# Reshaping a nanobody against a DeoR-like sensor domain

The starting design is a 126-residue nanobody that sits against β-strands of its target, a Streptomyces protein containing a DeoR-like transcriptional repressor C-terminal sensor domain.

Target: MEVLVSGGRLRAGDLACSNAQAVEFFGSLRADAVFLGSGGIAPYGLTDFHLDEVATKRAMLANASHRYVLADSSKFGRTAAHRVCELTGFDTLISDKPCPDELRTALGRAGTTVVVA

Starting nanobody: QVQLQESGGGLVQAGGSLRLSCAASERTLSFLLMGWFRQGPGKEREFAAAIIPVIGLTYYADSVKGRFTISRDNDKNTVYLQMNSLKPDDTAVYYCAANLPSGEIDLDDAGDYAYWGQGTQVTVSS

Predicted complex (target, then binder):
């Protein structure tokens, strides 16, 4: 089982390369799971602050069987500069508190499971 | 039909260790969460530990943190609870629980878990 993790900087081996090379690398990779951090999570979707991270996260999400997003409650309702995906673009949100009503409804419509830890 | 079967309970002296096992009739990778709850004499069932089997991420109640370790062996469809430094207050029936991905789940709320084992007794003597 391969698990890919992204929460900022890339740490899986020595993959320090250009944004285009990172997207191509993750686009060619198949993984059982991916585990991402977030800049914000709202009905609009999963968002992040930098385009380079967004493109990489999209490639990782496209190539994983199980897609997990970590976002603490400080990220609820926040929309960072760039959308990574709609709420249907991942399977499970893991957070520290129950989602507010608007977000919970949107996640429910998307079929996204929420784990409150 | 999901079935969970606990084993490894028994009598142990304070300071001792036990390892509980929970064998699942389905692949552990099919579950969002697997975990252990316990019910002491005269008490309500309470959360002890949980794991997300796919990624191995673990969670613990404060009362057991540092003493108990949950783990899984996905090839054997089994989750374990290693219990060290046992105290008389750890005396309880220990239940294995599991859930499939659905809705919003509080991982420490027994009411949110769909599947349960029959329980195994752990008794810690002075």
């Amino acid at each position: 089982m391969e698990v890919l993790v992204s929460g900022g900087r890339l740490r899986a081996g020595d993959l320090a390369c250009s944004n285009a090379q990172a997207v191509e690398f993750f686009g060619s990779l198949r993984a059982d799971a991916v585990f991402l951090g977030s800049g914000g999570i709202a009905p609009y979707g999963l968002t992040d602050f930098h385009l380079d991270e967004v493109a990489t996260k999209r490639a990782m999400l496209a190539n994983a069987s199980h897609r997990y997003v970590l976002a603490d409650s400080s990220k609820f309702g926040r929309t960072a500069a760039h959308r990574v995906c709609e709420l249907t673009g991942f399977d499970t949100l893991i957070s520290d508190k129950p989602c507010p009503d608007e977000l919970r409804t949107a996640l429910g419509r998307a079929g996204t499971t929420v784990v409150v830890a | 039909q999901v079935q969970l079967q606990e084993s490894g309970g028994g009598l142990v002296q304070a300071g001792g260790s036990l390892r509980l096992s929970c064998a699942a009739s389905e692949r552990t990778l099919s579950f969002l969460l697997m975990g252990w709850f316990r019910q002491g004499p005269g008490k309500e069932r309470e959360f002890a530990a949980a794991i997300i089997p796919v990624i191995g991420l673990t969670y613990y109640a404060d009362s057991v943190k540092g003493r108990f370790t949950i783990s899984r062996d996905n090839d054997k469809n089994t989750v374990y609870l290693q219990m060290n430094s046992l105290k008389p207050d750890d005396t309880a029936v220990y239940y294995c629980a599991a859930n499939l991905p659905s809705g919003e789940i509080d991982l420490d709320d027994a009411g949110d878990y769909a599947y349960w084992g029959q329980g195994t007794q752990v008794t810690v003597s002075s």

Numbering runs sequentially along each chain, without an antibody scheme. Nothing here has been made or tested: structures and binding effects alike are computed.

The binder's CDR3 runs alongside the target's last strand, with S102, G103, I105 and L107 using backbone hydrogen bonds to hold target T113, V114 and V116. In CDR2, binder I52, V54, I55 and L57 cover a largely nonpolar patch formed by target V3, F35, H66, Y68 and I94, while Y59 meets target A117. In CDR1, binder L29 touches target M1, and L32 and L33 rest on target V115.

Each mutant is built on and compared with the baseline, the best design so far.

## 1. V54L/E104M

Is V54L/E104M a predicted gain, loss or wash? A large loss. In the baseline, binder V54 lies against target H66 and Y68. Binder E104 touches target P98, V114 and V116, hydrogen-bonds to the C99 backbone and forms a salt bridge with the target's R104. The mutant cannot be placed reliably on the target, so there are no new contacts to explain the loss, and neither mutation can be blamed alone.

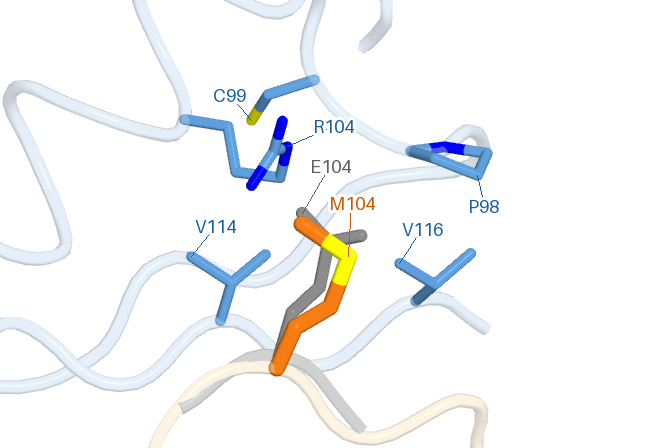
E104M beside target P98, C99, R104, V114 and V116, with the old side chain gray, the new one orange and target residues blue. The close-ups each come from a single predicted structure, whose polar contacts are dashed; the description keeps to bonds found in a majority of the models.

## 2. V54R

Is V54R a predicted improvement or a regression in binding? An improvement, and it becomes the baseline. Arginine keeps valine's contacts with target H66 and Y68 and extends to D32 and A33, adding a salt bridge to D32 and a hydrogen bond to H66. Its length and positive charge appear to suit this polar rim of the patch, outweighing a lost contact between binder I52 and target Y68.

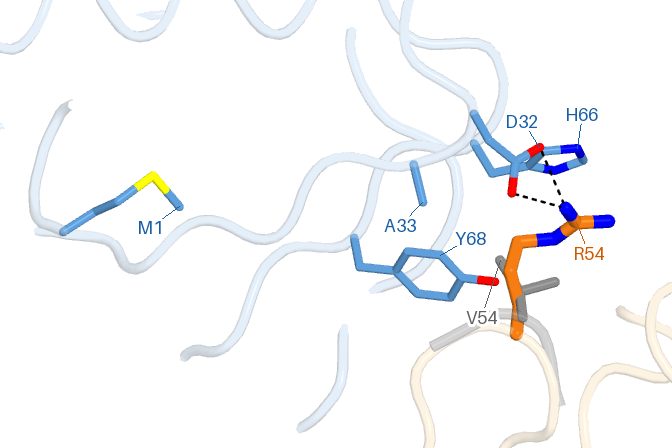
V54R among target M1, D32, A33, H66 and Y68.

## 3. S102G/D106R

Is S102G/D106R expected to hold the target more tightly? Seemingly yes, and both mutations carry forward. Binder G102 keeps serine's backbone hydrogen bond to target T113, which needs no side chain. Binder D106 only grazes target V116, whereas R106 rests on it, plausibly using its longer aliphatic stem. Binder L32 also takes over from P101 in packing against target T113. The credit cannot be divided between the two mutations.

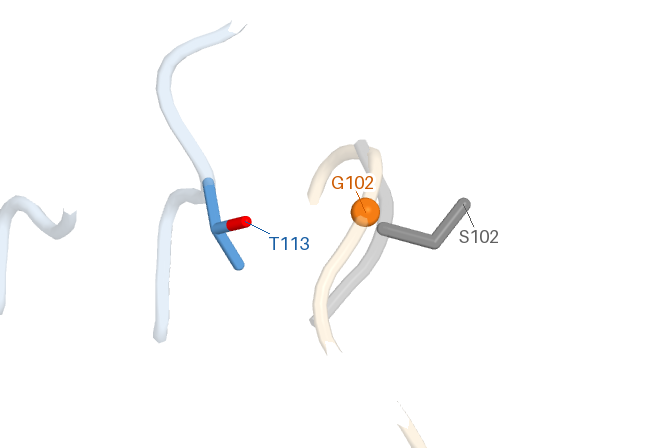
S102G next to target T113.

## 4. I55V

Does modelled binding drop with I55V? No, it holds steady, and the baseline keeps isoleucine. In this comparison binder I55 touches target Y68, while valine touches both F35 and Y68. Both side chains are branched and nonpolar, which probably lets either suit this aromatic surface.

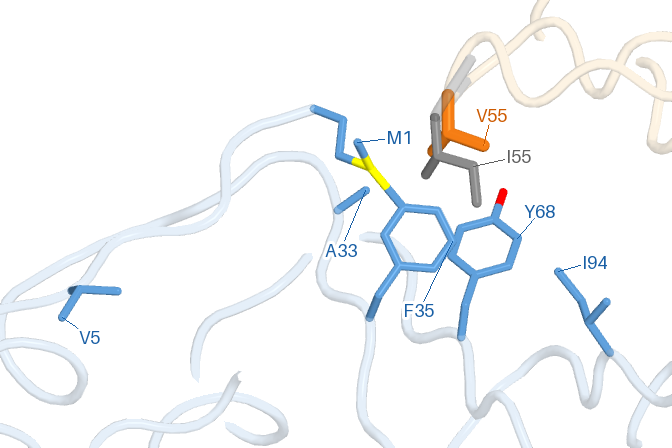
I55V with target M1, V5, A33, F35, Y68 and I94.

## 5. Y59W/E104T

Should Y59W/E104T bind worse than the baseline? No, it is predicted to bind better and becomes the new baseline. Binder W59 lies on target A117, as tyrosine does. Binder T104 keeps only the contact with target V114, giving up glutamate's other packing, its hydrogen bond and its salt bridge. Elsewhere, binder L32 gains target T92 and binder L33 leaves target V115.

These contacts do not readily explain the gain. Tryptophan's broader ring or threonine's preference for extended backbones might help, but neither is tested alone. The salt bridge, at least, appears dispensable.

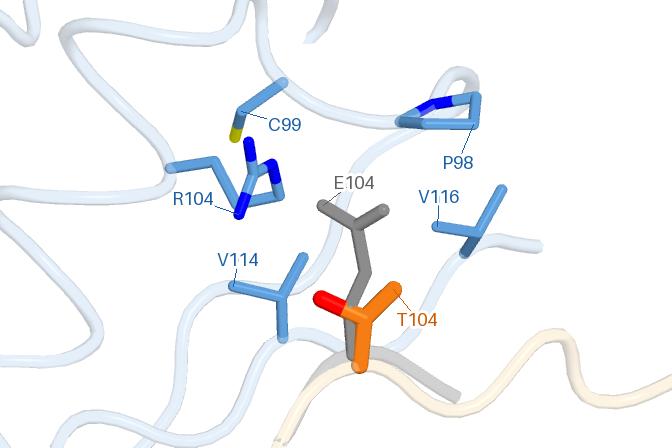
E104T with target P98, C99, R104, V114 and V116.

## 6. L57R

What is the predicted consequence of L57R? Essentially unaltered binding, so leucine stays. Binder R57 still lies against target F35, as arginine's stem or flat guanidinium group can do on an aromatic ring. Nearby, binder I55 trades target V3 for L4, and binder R54 packs less closely against target D32.

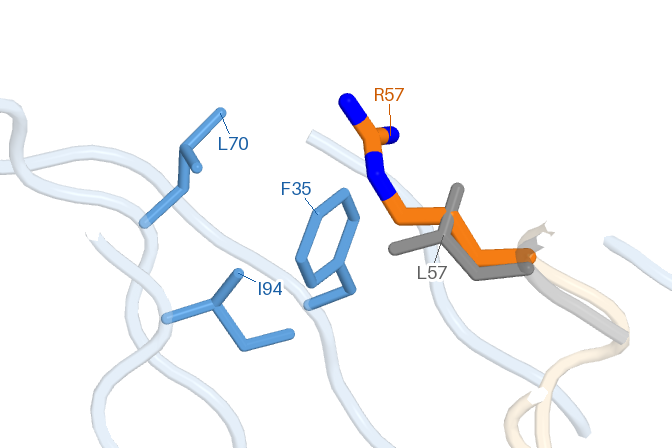
L57R near target F35, L70 and I94.

## 7. L57R/D109S

Gain, loss or wash for L57R/D109S? A predicted wash, leaving the baseline in place. Arginine again takes over leucine's contact with target F35, and binder I55 again loses target V3. Neither aspartate nor serine at binder position 109 touches the target consistently, which may be why removing that charge matters little.

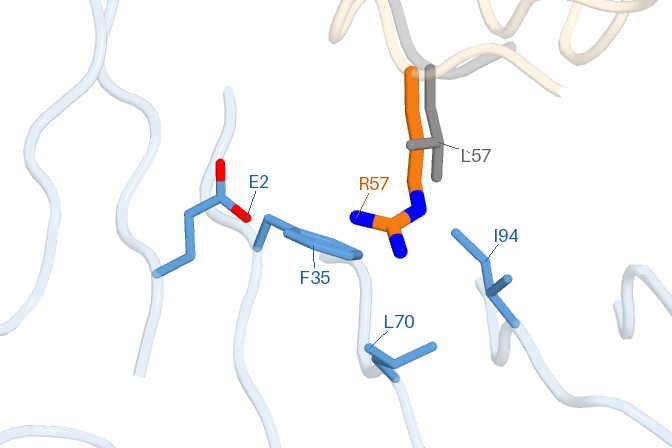
L57R with target E2, F35, L70 and I94.

## 8. L57R/G103A

Does L57R/G103A improve or regress in modelled binding? It regresses and is set aside. Binder R57 keeps the contact with target F35, and since L57R alone is neutral, G103A is the likely cause. Binder G103 forms a backbone hydrogen bond with target V114; alanine loses it and merely brushes T113 and V114. The added methyl may crowd the strand or disfavor a backbone shape open to glycine. Binder L32 and I55 also lose target T92 and V3, respectively, and new CDR2 contacts do not compensate.

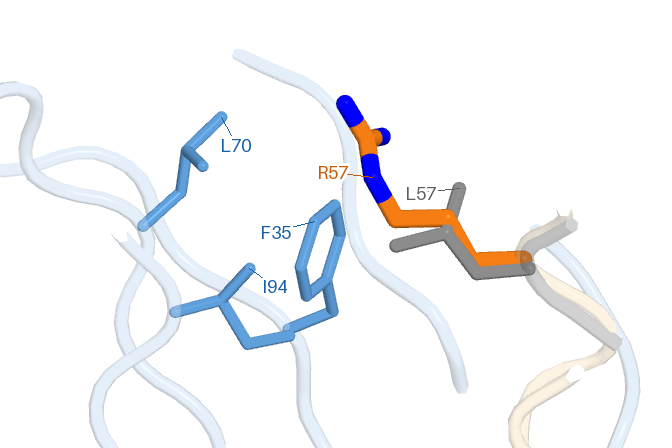
L57R alongside target F35, L70 and I94.

## 9. L32N

Is L32N expected to grip more tightly? Seemingly not; its grip loosens, and leucine stays. Binder L32 spans target T92, T113 and V115, while asparagine reaches only T113. A polar amide is probably a poor match for this methyl-rich surface. The effects extend to CDR2, where binder R54 loses its salt bridge with target D32 and binder L57 leaves target F35.

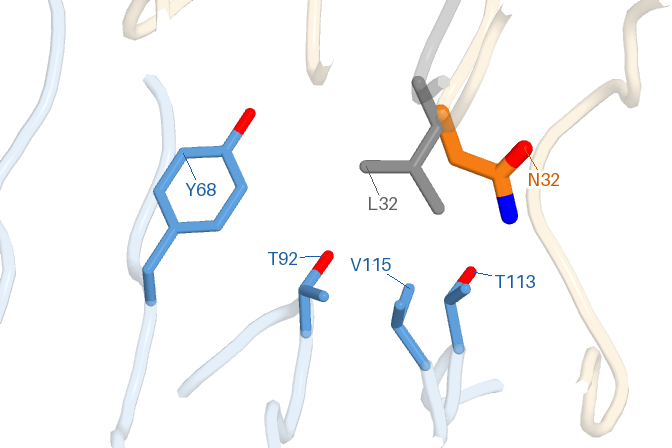
L32N with target Y68, T92, T113 and V115.

## 10. I105L/L107E

Does predicted binding drop with I105L/L107E? Yes, sharply, and neither mutation is kept. Binder L105 preserves isoleucine's backbone hydrogen bonds to target V114 and V116. Binder L107 covers target V115, V116 and A117 and bonds to the V116 backbone, but glutamate retains only the A117 contact. Binder I52, I55 and L57 each lose a contact too. A charge beside the target's valines is the likelier problem, though I105L may contribute.

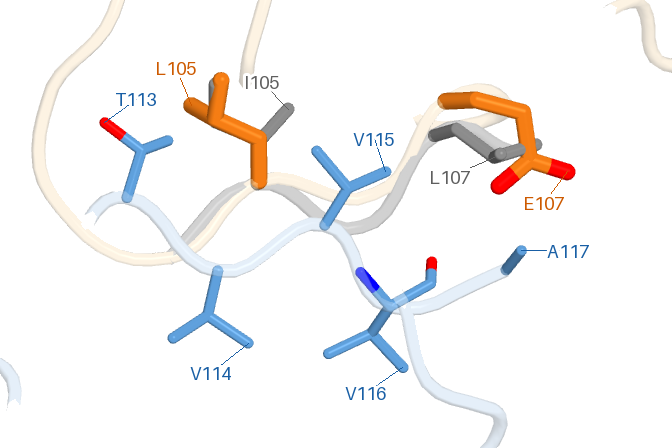
I105L/L107E along target T113, V114, V115, V116 and A117.

## 11. A114E

Should A114E bind worse than the baseline? No, it is predicted to bind about equally well, and alanine stays. The binder's position 114 makes no lasting target contact as either residue, so the new charge presumably has little to attract or repel.

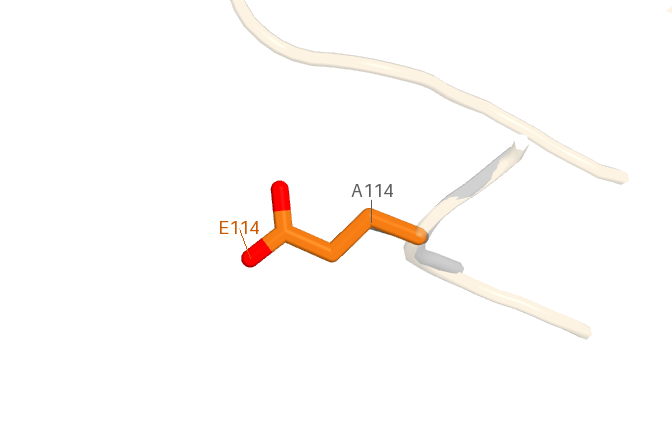
A114E, with no target residue close enough to be drawn.

## 12. R54N/L107R

What does R54N/L107R do to predicted binding? It greatly reduces it, so the baseline stands. Binder N54 touches and hydrogen-bonds to target Y68, but gives up arginine's contacts with D32, A33 and H66, including the salt bridge. Binder R107 keeps the backbone bond to target V116 and the contact with A117, yet no longer packs against V115 or V116. Both charged replacements at 107 thus lose the valine packing, although neither is tested alone.

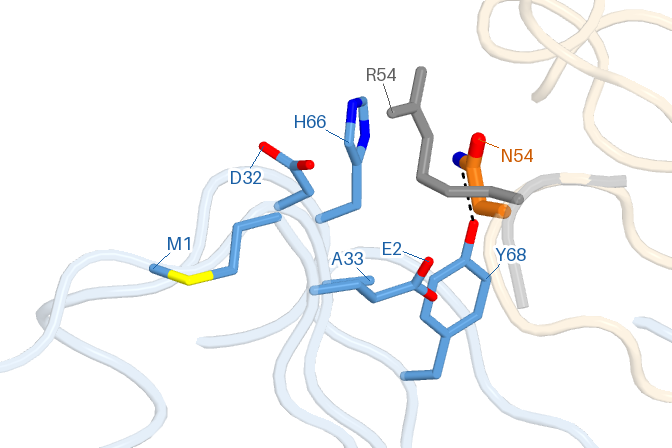
R54N with target M1, E2, D32, A33, H66 and Y68.

## 13. I55T/P101M

Is I55T/P101M a gain, loss or wash? A predicted loss, and it is not carried forward. Binder T55 hydrogen-bonds to target Y68 and touches A33, but gives up isoleucine's contacts with V3 and F35. Binder M101 settles on target T113, which proline only skims. The nanobody shifts, and binder L32 loses target T92, T113 and V115, while binder L33 and W59 pick up V115. Methionine may displace L32, or threonine may anchor CDR2 less well.

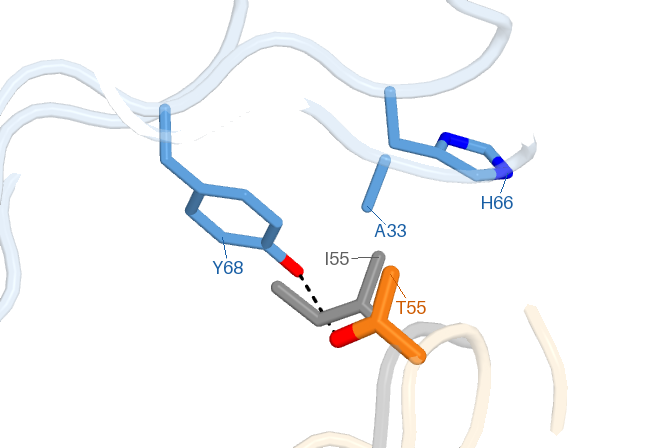
I55T with target A33, H66 and Y68, the old binder laid onto the new pose.

## 14. R54F/I55Q

Is R54F/I55Q an improvement or a regression? A large predicted regression, so the baseline remains. Binder F54 still touches target D32, A33 and H66, but cannot form arginine's salt bridge or hydrogen bond. Binder Q55 keeps only target F35, losing V3 and Y68. The pair puts a nonpolar ring at the polar rim and a polar amide on the nonpolar patch, and either mismatch could contribute.

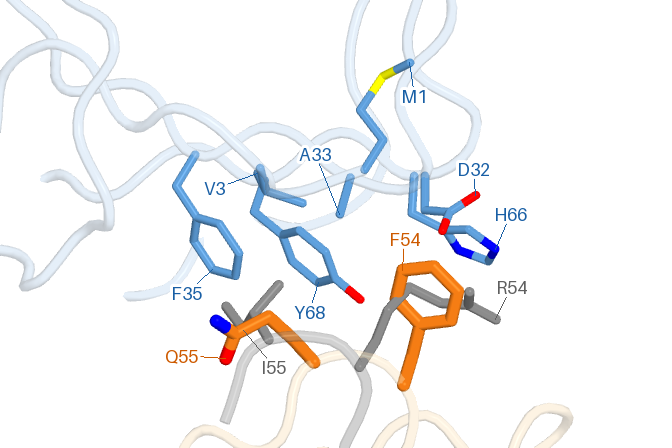
R54F/I55Q among target M1, V3, D32, A33, F35, H66 and Y68.

## 15. R54Q/T104E

Is R54Q/T104E expected to hold on more tightly? Seemingly not; its grip weakens, and the baseline stays. Binder Q54 only touches target H66, losing the hydrogen bond there and the salt bridge to D32. Binder E104 recovers its original contacts, including the salt bridge to the target's R104. This suggests the two bridges are not interchangeable, though the return to glutamate could itself be a cost.

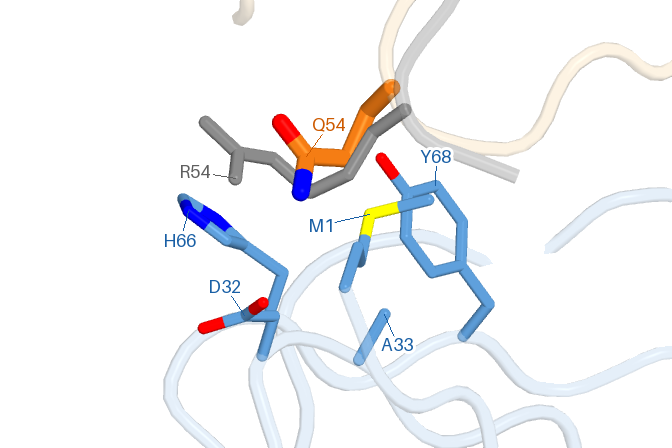
R54Q with target M1, D32, A33, H66 and Y68.

## The best design

Mutant 5 is the overall best, carrying V54R/Y59W/S102G/E104T/D106R. It is predicted to bind far better than the starting design, with a confidently modelled interface.

Final nanobody: QVQLQESGGGLVQAGGSLRLSCAASERTLSFLLMGWFRQGPGKEREFAAAIIPRIGLTWYADSVKGRFTISRDNDKNTVYLQMNSLKPDDTAVYYCAANLPGGTIRLDDAGDYAYWGQGTQVTVSS

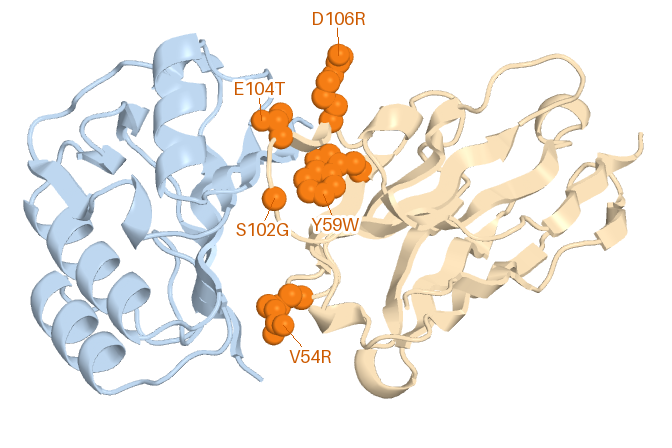
The final complex, with the target pale blue, the binder pale orange and the side chains that differ from the start as orange spheres.

## What this target wants

The predictions favor a CDR3 whose backbone pairs with target T113, V114 and V116, with glycine at binder position 103 and a nonpolar leucine at 107. They also favor leucine at binder 32, covering target T92, T113 and V115.

In CDR2, arginine at binder 54 is the best-supported gain, reaching target D32 and H66. Binder 55 suits isoleucine or valine against the aromatic patch, while 57 accepts leucine or arginine. Binder W59 with T104, and G102 with R106, are favored as pairs. The changes tried at binder 109 and 114 matter little.

The predictions argue against asparagine at binder 32 and alanine at 103. Less certainly, because the evidence comes from double mutants, they also disfavor giving up R54, placing a polar side chain at 55 or putting a charge at 107.